A phenylalanine on a strand of the target, the proteolytic domain of a bacterial Lon protein, offers its aromatic ring to the first helix of a 79-residue minibinder.

Target sequence: MLVEIQALVSSTKFGAGRRMTQGYDQNRASLLIAVLEKRLGLHLAGEDCFVNVAGGIEVDEPAADLGVIAAIASSFRNLQVAPEVALFGEVGLTGEVRGVLQAQARAREAQTLGFKKLILPESNKKGLEKLLGMRVVGVKNLDEAMDAIF

Starting binder: DEEEESEDEREREREREREERSRRNLKNKKKFLKNMKKPKKKGGKFQVVGVSGRPRKKNKKLRREIQEAIDEIDEALAQ

Co-folded model of the target and the binder:
Amino acid sequence: MLVEIQALVSSTKFGAGRRMTQGYDQNRASLLIAVLEKRLGLHLAGEDCFVNVAGGIEVDEPAADLGVIAAIASSFRNLQVAPEVALFGEVGLTGEVRGVLQAQARAREAQTLGFKKLILPESNKKGLEKLLGMRVVGVKNLDEAMDAIF
Amino acid sequence: DEEEESEDEREREREREREERSRRNLKNKKKFLKNMKKPKKKGGKFQVVGVSGRPRKKNKKLRREIQEAIDEIDEALAQ
């Protein structure tokens, strides 16, 4: 299924930033925030960070990790992404983007939904480069993911 | 003297701009939090495909925390 992930990173005047997460595991979101801080140097500690999975949906699989990361980074850097971009991937503690199961089925869903660009783990890219009407971009880590997304 | 007065005026203008930005940030934060309380509002930011999802169960604690944050923002905006 298609899931929309939303995030807002917003300044707070004093104190530690609030963390609120809905539709995704809060401990996992906190971990991904820490990875963003350590690996990409985003200064999120003094910022409120809110994460929401739209549509009354709860997602509990690692393939959504890259979407959460992208949403947070987009809000923090005030960068936009084209609506024709889709993504999936697991993010590990060192900022690596890990392959996930059923990458072919996930990529075919993106193609069927009409996305023009799909960003996924490099290790999952094999055999998917030839999907018609969609550009497939494999990434190995968060630096590559940020370049591919923004 | 004229230079000192001009610098004081610039500082007041910068303070007004910071206050306006702060109020805009509070309004944006409130809008996001209200959206989190709605069960099916679209967002349009990042689209993850091919994931398994299930209907979200009610979370009274989270909803209370969201409402408390909204109330704090409303109080701040009333100043």

That ring is target F50, and binder K29, F32 and L33 pack against it. Binder residues 46 to 50 form a strand that hydrogen-bonds to the target's N-terminal strand and to its L87. A loop then runs past the acidic target residues E58, D60 and E61, and a second helix lies near target R18, M20 and Q22.

All structures and effects here are computed, by predicting each complex and evaluating its interface, and none is measured. Each mutant is compared with the parent sequence, meaning the best design up to that point.

## Mutant 1: K29L, F32M, S52G

Together, K29L, F32M and S52G are predicted to diminish binding sharply, leaving no reliable pose. In the parent sequence, binder K29 forms a salt bridge with target D48, which leucine cannot do, and binder F32 covers target Q6, A7, L8, F50 and N52. Binder S52 bonds to target E61 through its backbone. Any of the replacements could be responsible.

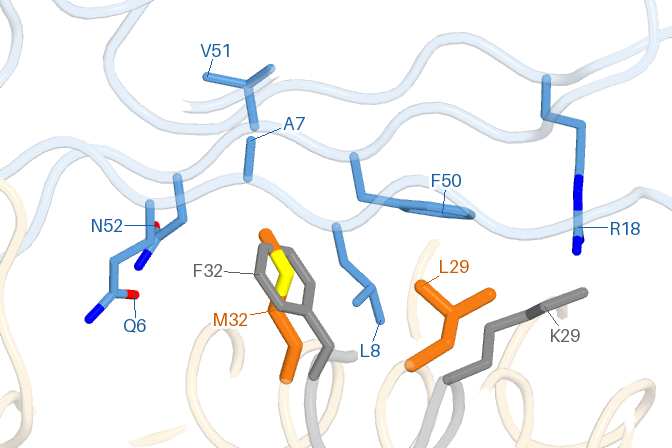
F32M and K29L near target Q6, L8, F50 and N52, with old side chains gray, new ones orange and target residues blue. Dashes in these pictures mark polar contacts in a single prediction; only those that persist from model to model count as bonds in the text.

## Mutant 2: F32M, L33V, E65K

With F32M, L33V and E65K, computed binding goes down steeply, and the binder's placement is uncertain. Binder E65 only grazes target M20, whereas F32 and L33 both rest on target F50. Losing a flat ring and shortening its neighbor plausibly loosens this hydrophobic cluster.

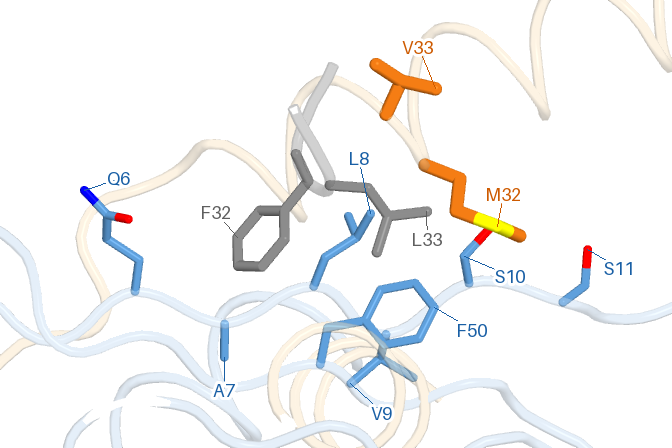
F32M and L33V by target Q6, L8 and F50, with the mutant overlaid on the parent's pose.

## Mutant 3: V51Y, R54E, E72M

The mutant carrying V51Y, R54E and E72M is predicted to bind more weakly. Binder V51 sits among target V3, V59, E61 and A63, but tyrosine, perhaps too large, keeps only E61. Binder E54 loses the salt bridge to target D60, and M72 the one to target R18. Packing and charge pairing suffer together, so their shares are unknown.

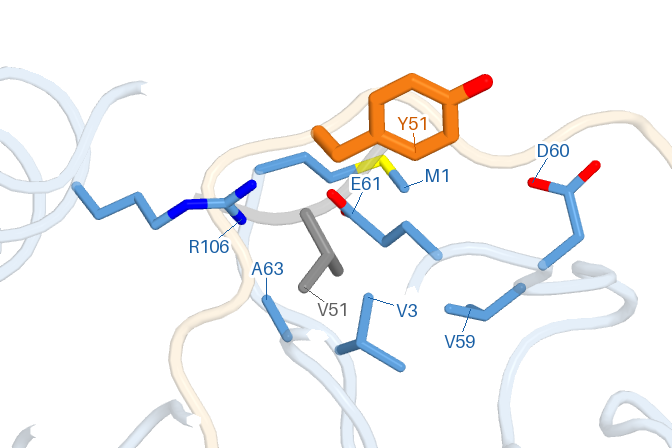
V51Y beside target V3, V59, E61 and A63.

## Mutant 4: A69F

A69F alone is predicted to destabilize the complex severely, and no dependable pose emerges. Binder A69, in the second helix, lightly brushes target R18 and M20. Such light contact might look like spare room, but a phenyl ring probably does not fit.

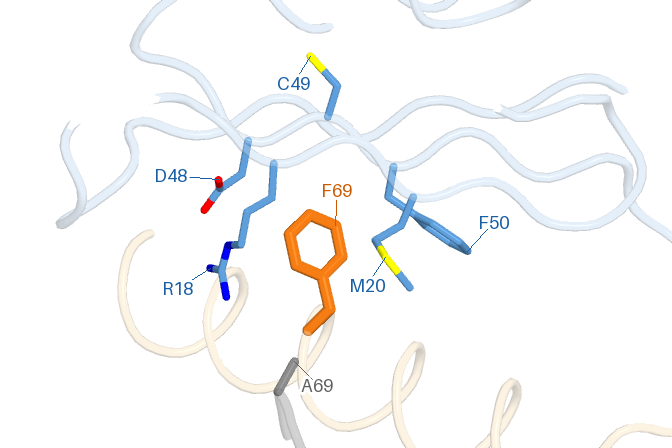
A69F near target R18, M20 and F50.

## Mutant 5: G50M

G50M leaves computed binding about level. Glycine at the end of the binder strand offers only backbone bonds, to target M1, R106 and E109. Methionine adds packing on target L2, A86, R106, E109 and A110, while binder F46 loses its bond to target I5. Gains and losses may cancel, and the replacement is not kept.

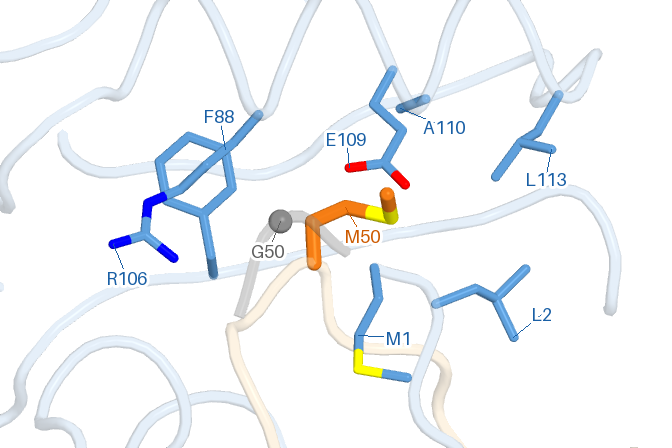
G50M among target L2, R106, E109 and A110.

## Mutant 6: F32M, V51L, A69V

Combining F32M, V51L and A69V is predicted to impair binding greatly, with no trustworthy pose. The binder loses its ring against target F50 and gains bulk near both target V3 and target M20. F32M has now appeared in three large predicted losses, but never alone, so it remains only a suspect.

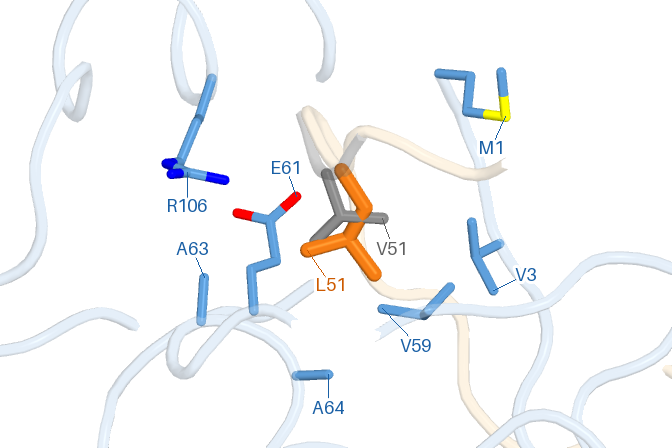
V51L beside target V3, V59, E61 and A63.

## Mutant 7: A69L

A69L is predicted to bind far more weakly, and the binder cannot be placed with confidence. Leucine is smaller and more flexible than phenylalanine, yet fares similarly. The likely lesson is that this helix position, facing target R18 and M20, needs a small side chain.

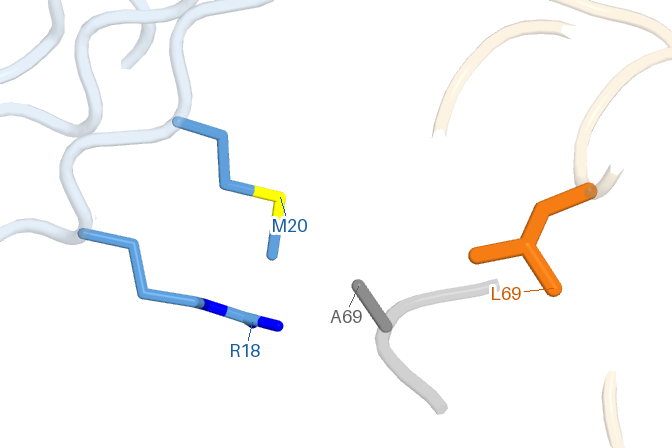
A69L near target R18 and M20, with the mutant superimposed on the parent's pose.

## Mutant 8: K29Q, F46I, G50M

Together, K29Q, F46I and G50M are predicted to boost binding. Binder Q29 trades the salt bridge for hydrogen bonds to target S10 and D48, as an amide can, and still packs on target L8 and F50. Binder I46 touches target E4 instead of the hydrophobic patch around A70, A71 and V81 that F46 occupied. Binder M50 packs on target R106 and E109, and binder E19 and S22 now reach target K13.

G50M alone was neutral, so the gain presumably needs at least one of the other replacements. This mutant becomes the parent sequence.

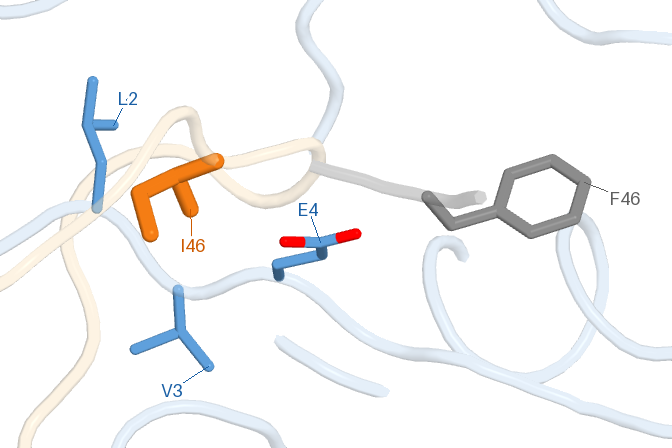
F46I near target L2, V3 and E4, with the old binder overlaid on the new pose.

## Mutant 9: E7L

Computed binding holds steady with E7L. Neither glutamate nor leucine makes lasting contact with the target from this early position in the binder's first helix, which fits the lack of effect. The parent sequence stays.

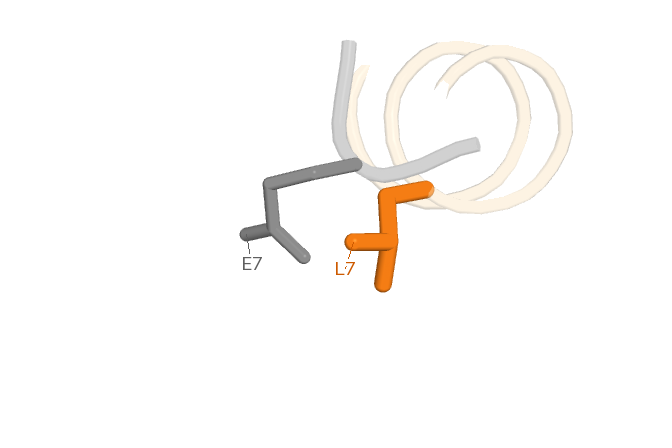
E7L, with no target residue close enough to be drawn.

## Mutant 10: S22Y, L26H, M50R

S22Y, L26H and M50R are jointly predicted to destabilize the complex greatly, leaving its arrangement unresolved. In the parent sequence, binder S22 bonds to the backbone of target K13, L26 packs on target T12 and F14, and M50 lies against target R106. Crowding, lost hydrophobic contact and repulsion between arginines are all possible causes.

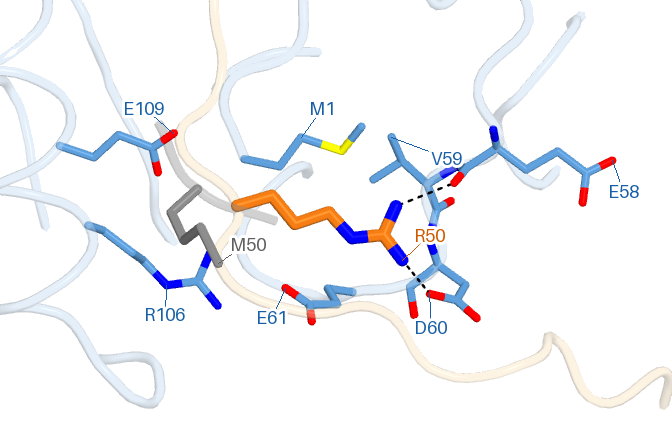
M50R near target E61, R106 and E109.

## Mutant 11: S22D, S52K, R54K

S22D, S52K and R54K make little difference to predicted binding and are not retained. Binder D22 touches target T12 rather than K13, and binder E19 loses its salt bridge to K13. Binder K52 and K54 keep their backbone bonds to target E61 and E58, although the salt bridges from position 54 disappear. The backbone may matter more than the charge pairs here.

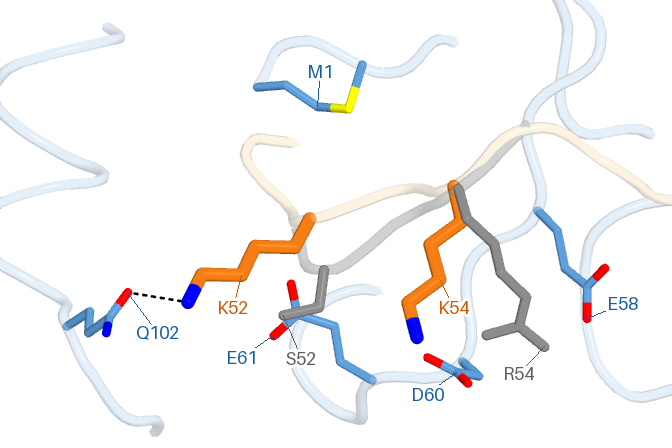
S52K and R54K beside target E58, D60 and E61.

## Mutant 12: M50Y, R56I, E72D

Computed binding goes down with M50Y, R56I and E72D. Binder Y50 still packs on target R106 and E109. Binder I56 keeps arginine's packing but cannot donate its hydrogen bond to the backbone of target V53, and the shorter D72 no longer pairs with target R18. These polar losses could explain the decline, though neither is tested alone.

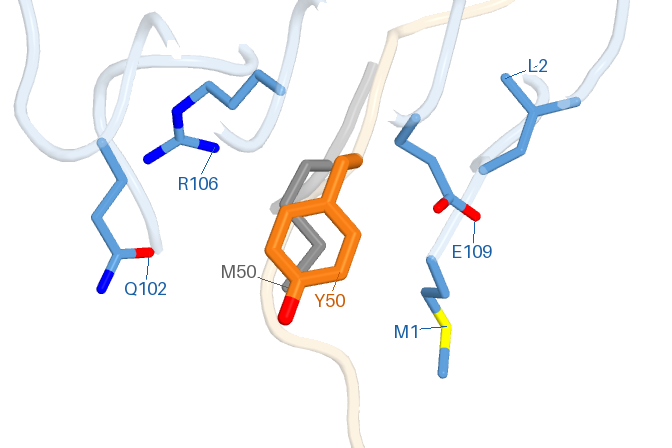
M50Y near target M1, R106 and E109.

## Mutant 13: E19V, P55A, R56A

The set E19V, P55A and R56A is predicted to impair binding. Binder A56 keeps its backbone bond to target G56 but gives up packing on target Q22, G56 and E58. Binder V19 cannot pair with target K13, and position 55 hardly meets the target either way. Mutant 11 tolerated losing the K13 salt bridge, which points tentatively to R56A, although removing proline may also loosen the loop.

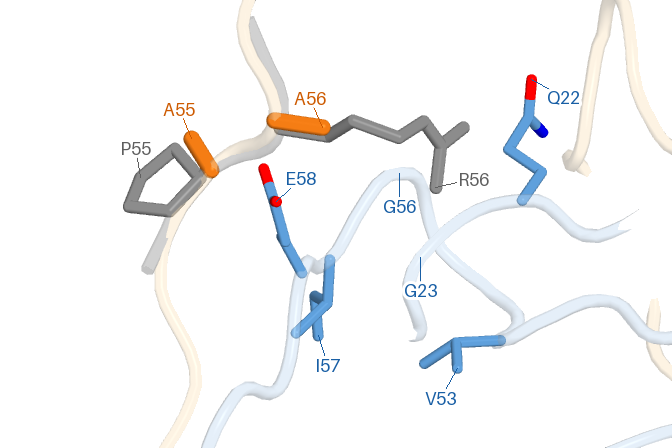
R56A and P55A near target Q22, V53, G56 and E58.

## Mutant 14: I66M

I66M is predicted to bind about as tightly as the parent sequence. Both hydrophobic side chains pack on target M20, and methionine also reaches target Q22. The extra reach brings no clear benefit, so isoleucine stays.

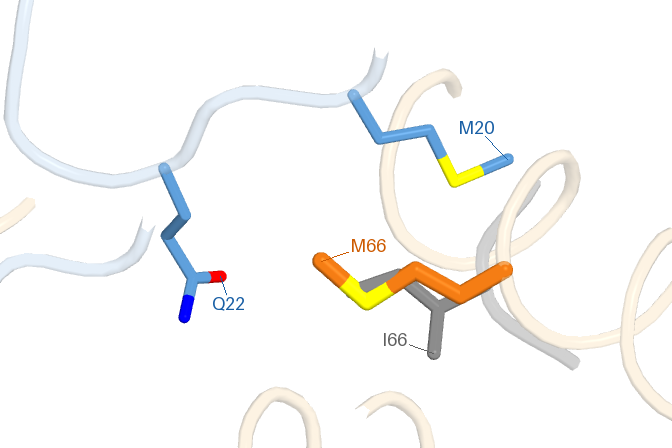
I66M against target M20 and Q22.

## Mutant 15: R54K

With R54K alone, computed binding is essentially unchanged. Lysine preserves the backbone bond to target E58 and the salt bridge to target D60, losing the charge pairing with E58. Either basic residue seems to suit this acidic loop, and arginine remains.

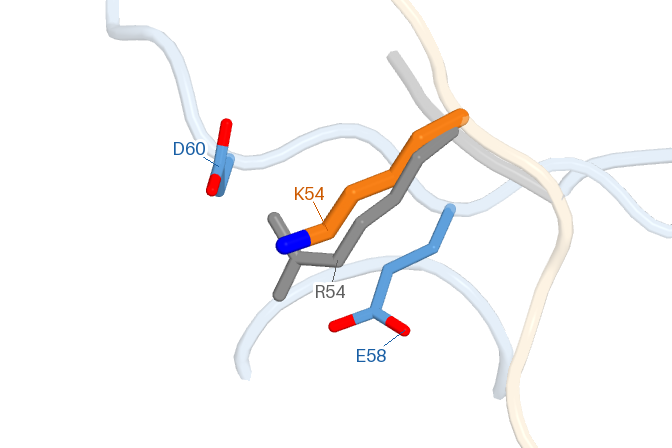
R54K beside target E58 and D60.

## Mutant 16: K45G

K45G is predicted to improve binding and is carried forward. Binder K45, just before the strand, only skims target E4, whereas G45 forms a backbone hydrogen bond to it, as does binder G43. Binder I46 now bonds to target I5 and packs on target G67. Glycine's flexibility may help the strand settle, but I46 gained the same contacts in the neutral mutant 14, so they cannot be the whole explanation.

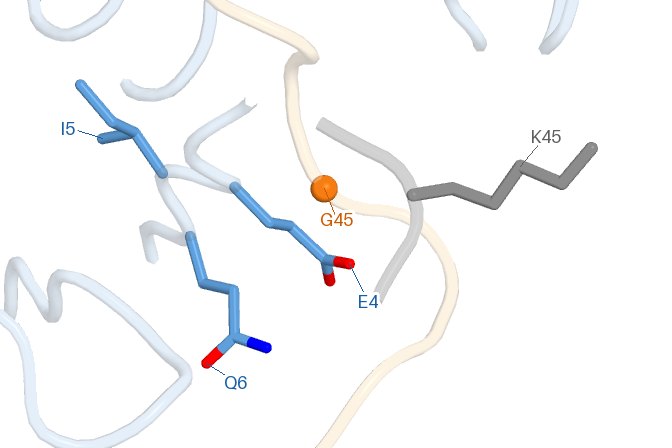
K45G near target E4, I5 and Q6, with the old binder overlaid on the new pose.

## The resulting design

The best design overall carries K29Q, K45G, F46I and G50M. It is predicted to bind far more tightly than the starting binder, with a confidently modelled interface.

Final binder: DEEEESEDEREREREREREERSRRNLKNQKKFLKNMKKPKKKGGGIQVVMVSGRPRKKNKKLRREIQEAIDEIDEALAQ

In this model, binder I46 sits against target G67, A70, A71, V81 and L87. Binder M50 takes over the pocket of target V3, V59, E61 and A63 from V51, which now packs on target Q102 and R106.

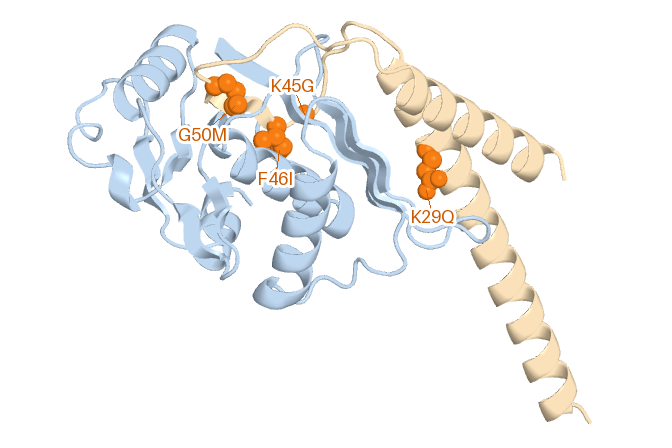
The whole final complex, with the target pale blue, the binder pale orange and side chains that differ from the start as orange spheres.

## What this target wants

The predictions favor a binder strand that hydrogen-bonds to target M1, V3, I5 and L87, with hydrophobic side chains at binder positions 46 and 48 to 50, and glycine at 45 leading into it. Around target F50, they favor keeping binder F32 and L33, with a long polar residue such as glutamine at 29 facing target S10 and D48.

Binder position 54 accepts arginine or lysine, and 66 accepts isoleucine or methionine. Binder R56, against target Q22 and G56, and binder E72, paired with target R18, appear worth keeping.

The clearest thing to avoid is bulk at binder position 69, where leucine and phenylalanine each cause a large predicted loss. Enlarging binder V51, reversing the charge at 54, or placing arginine or tyrosine at 50 also looks unfavorable, though that evidence comes only from combined replacements.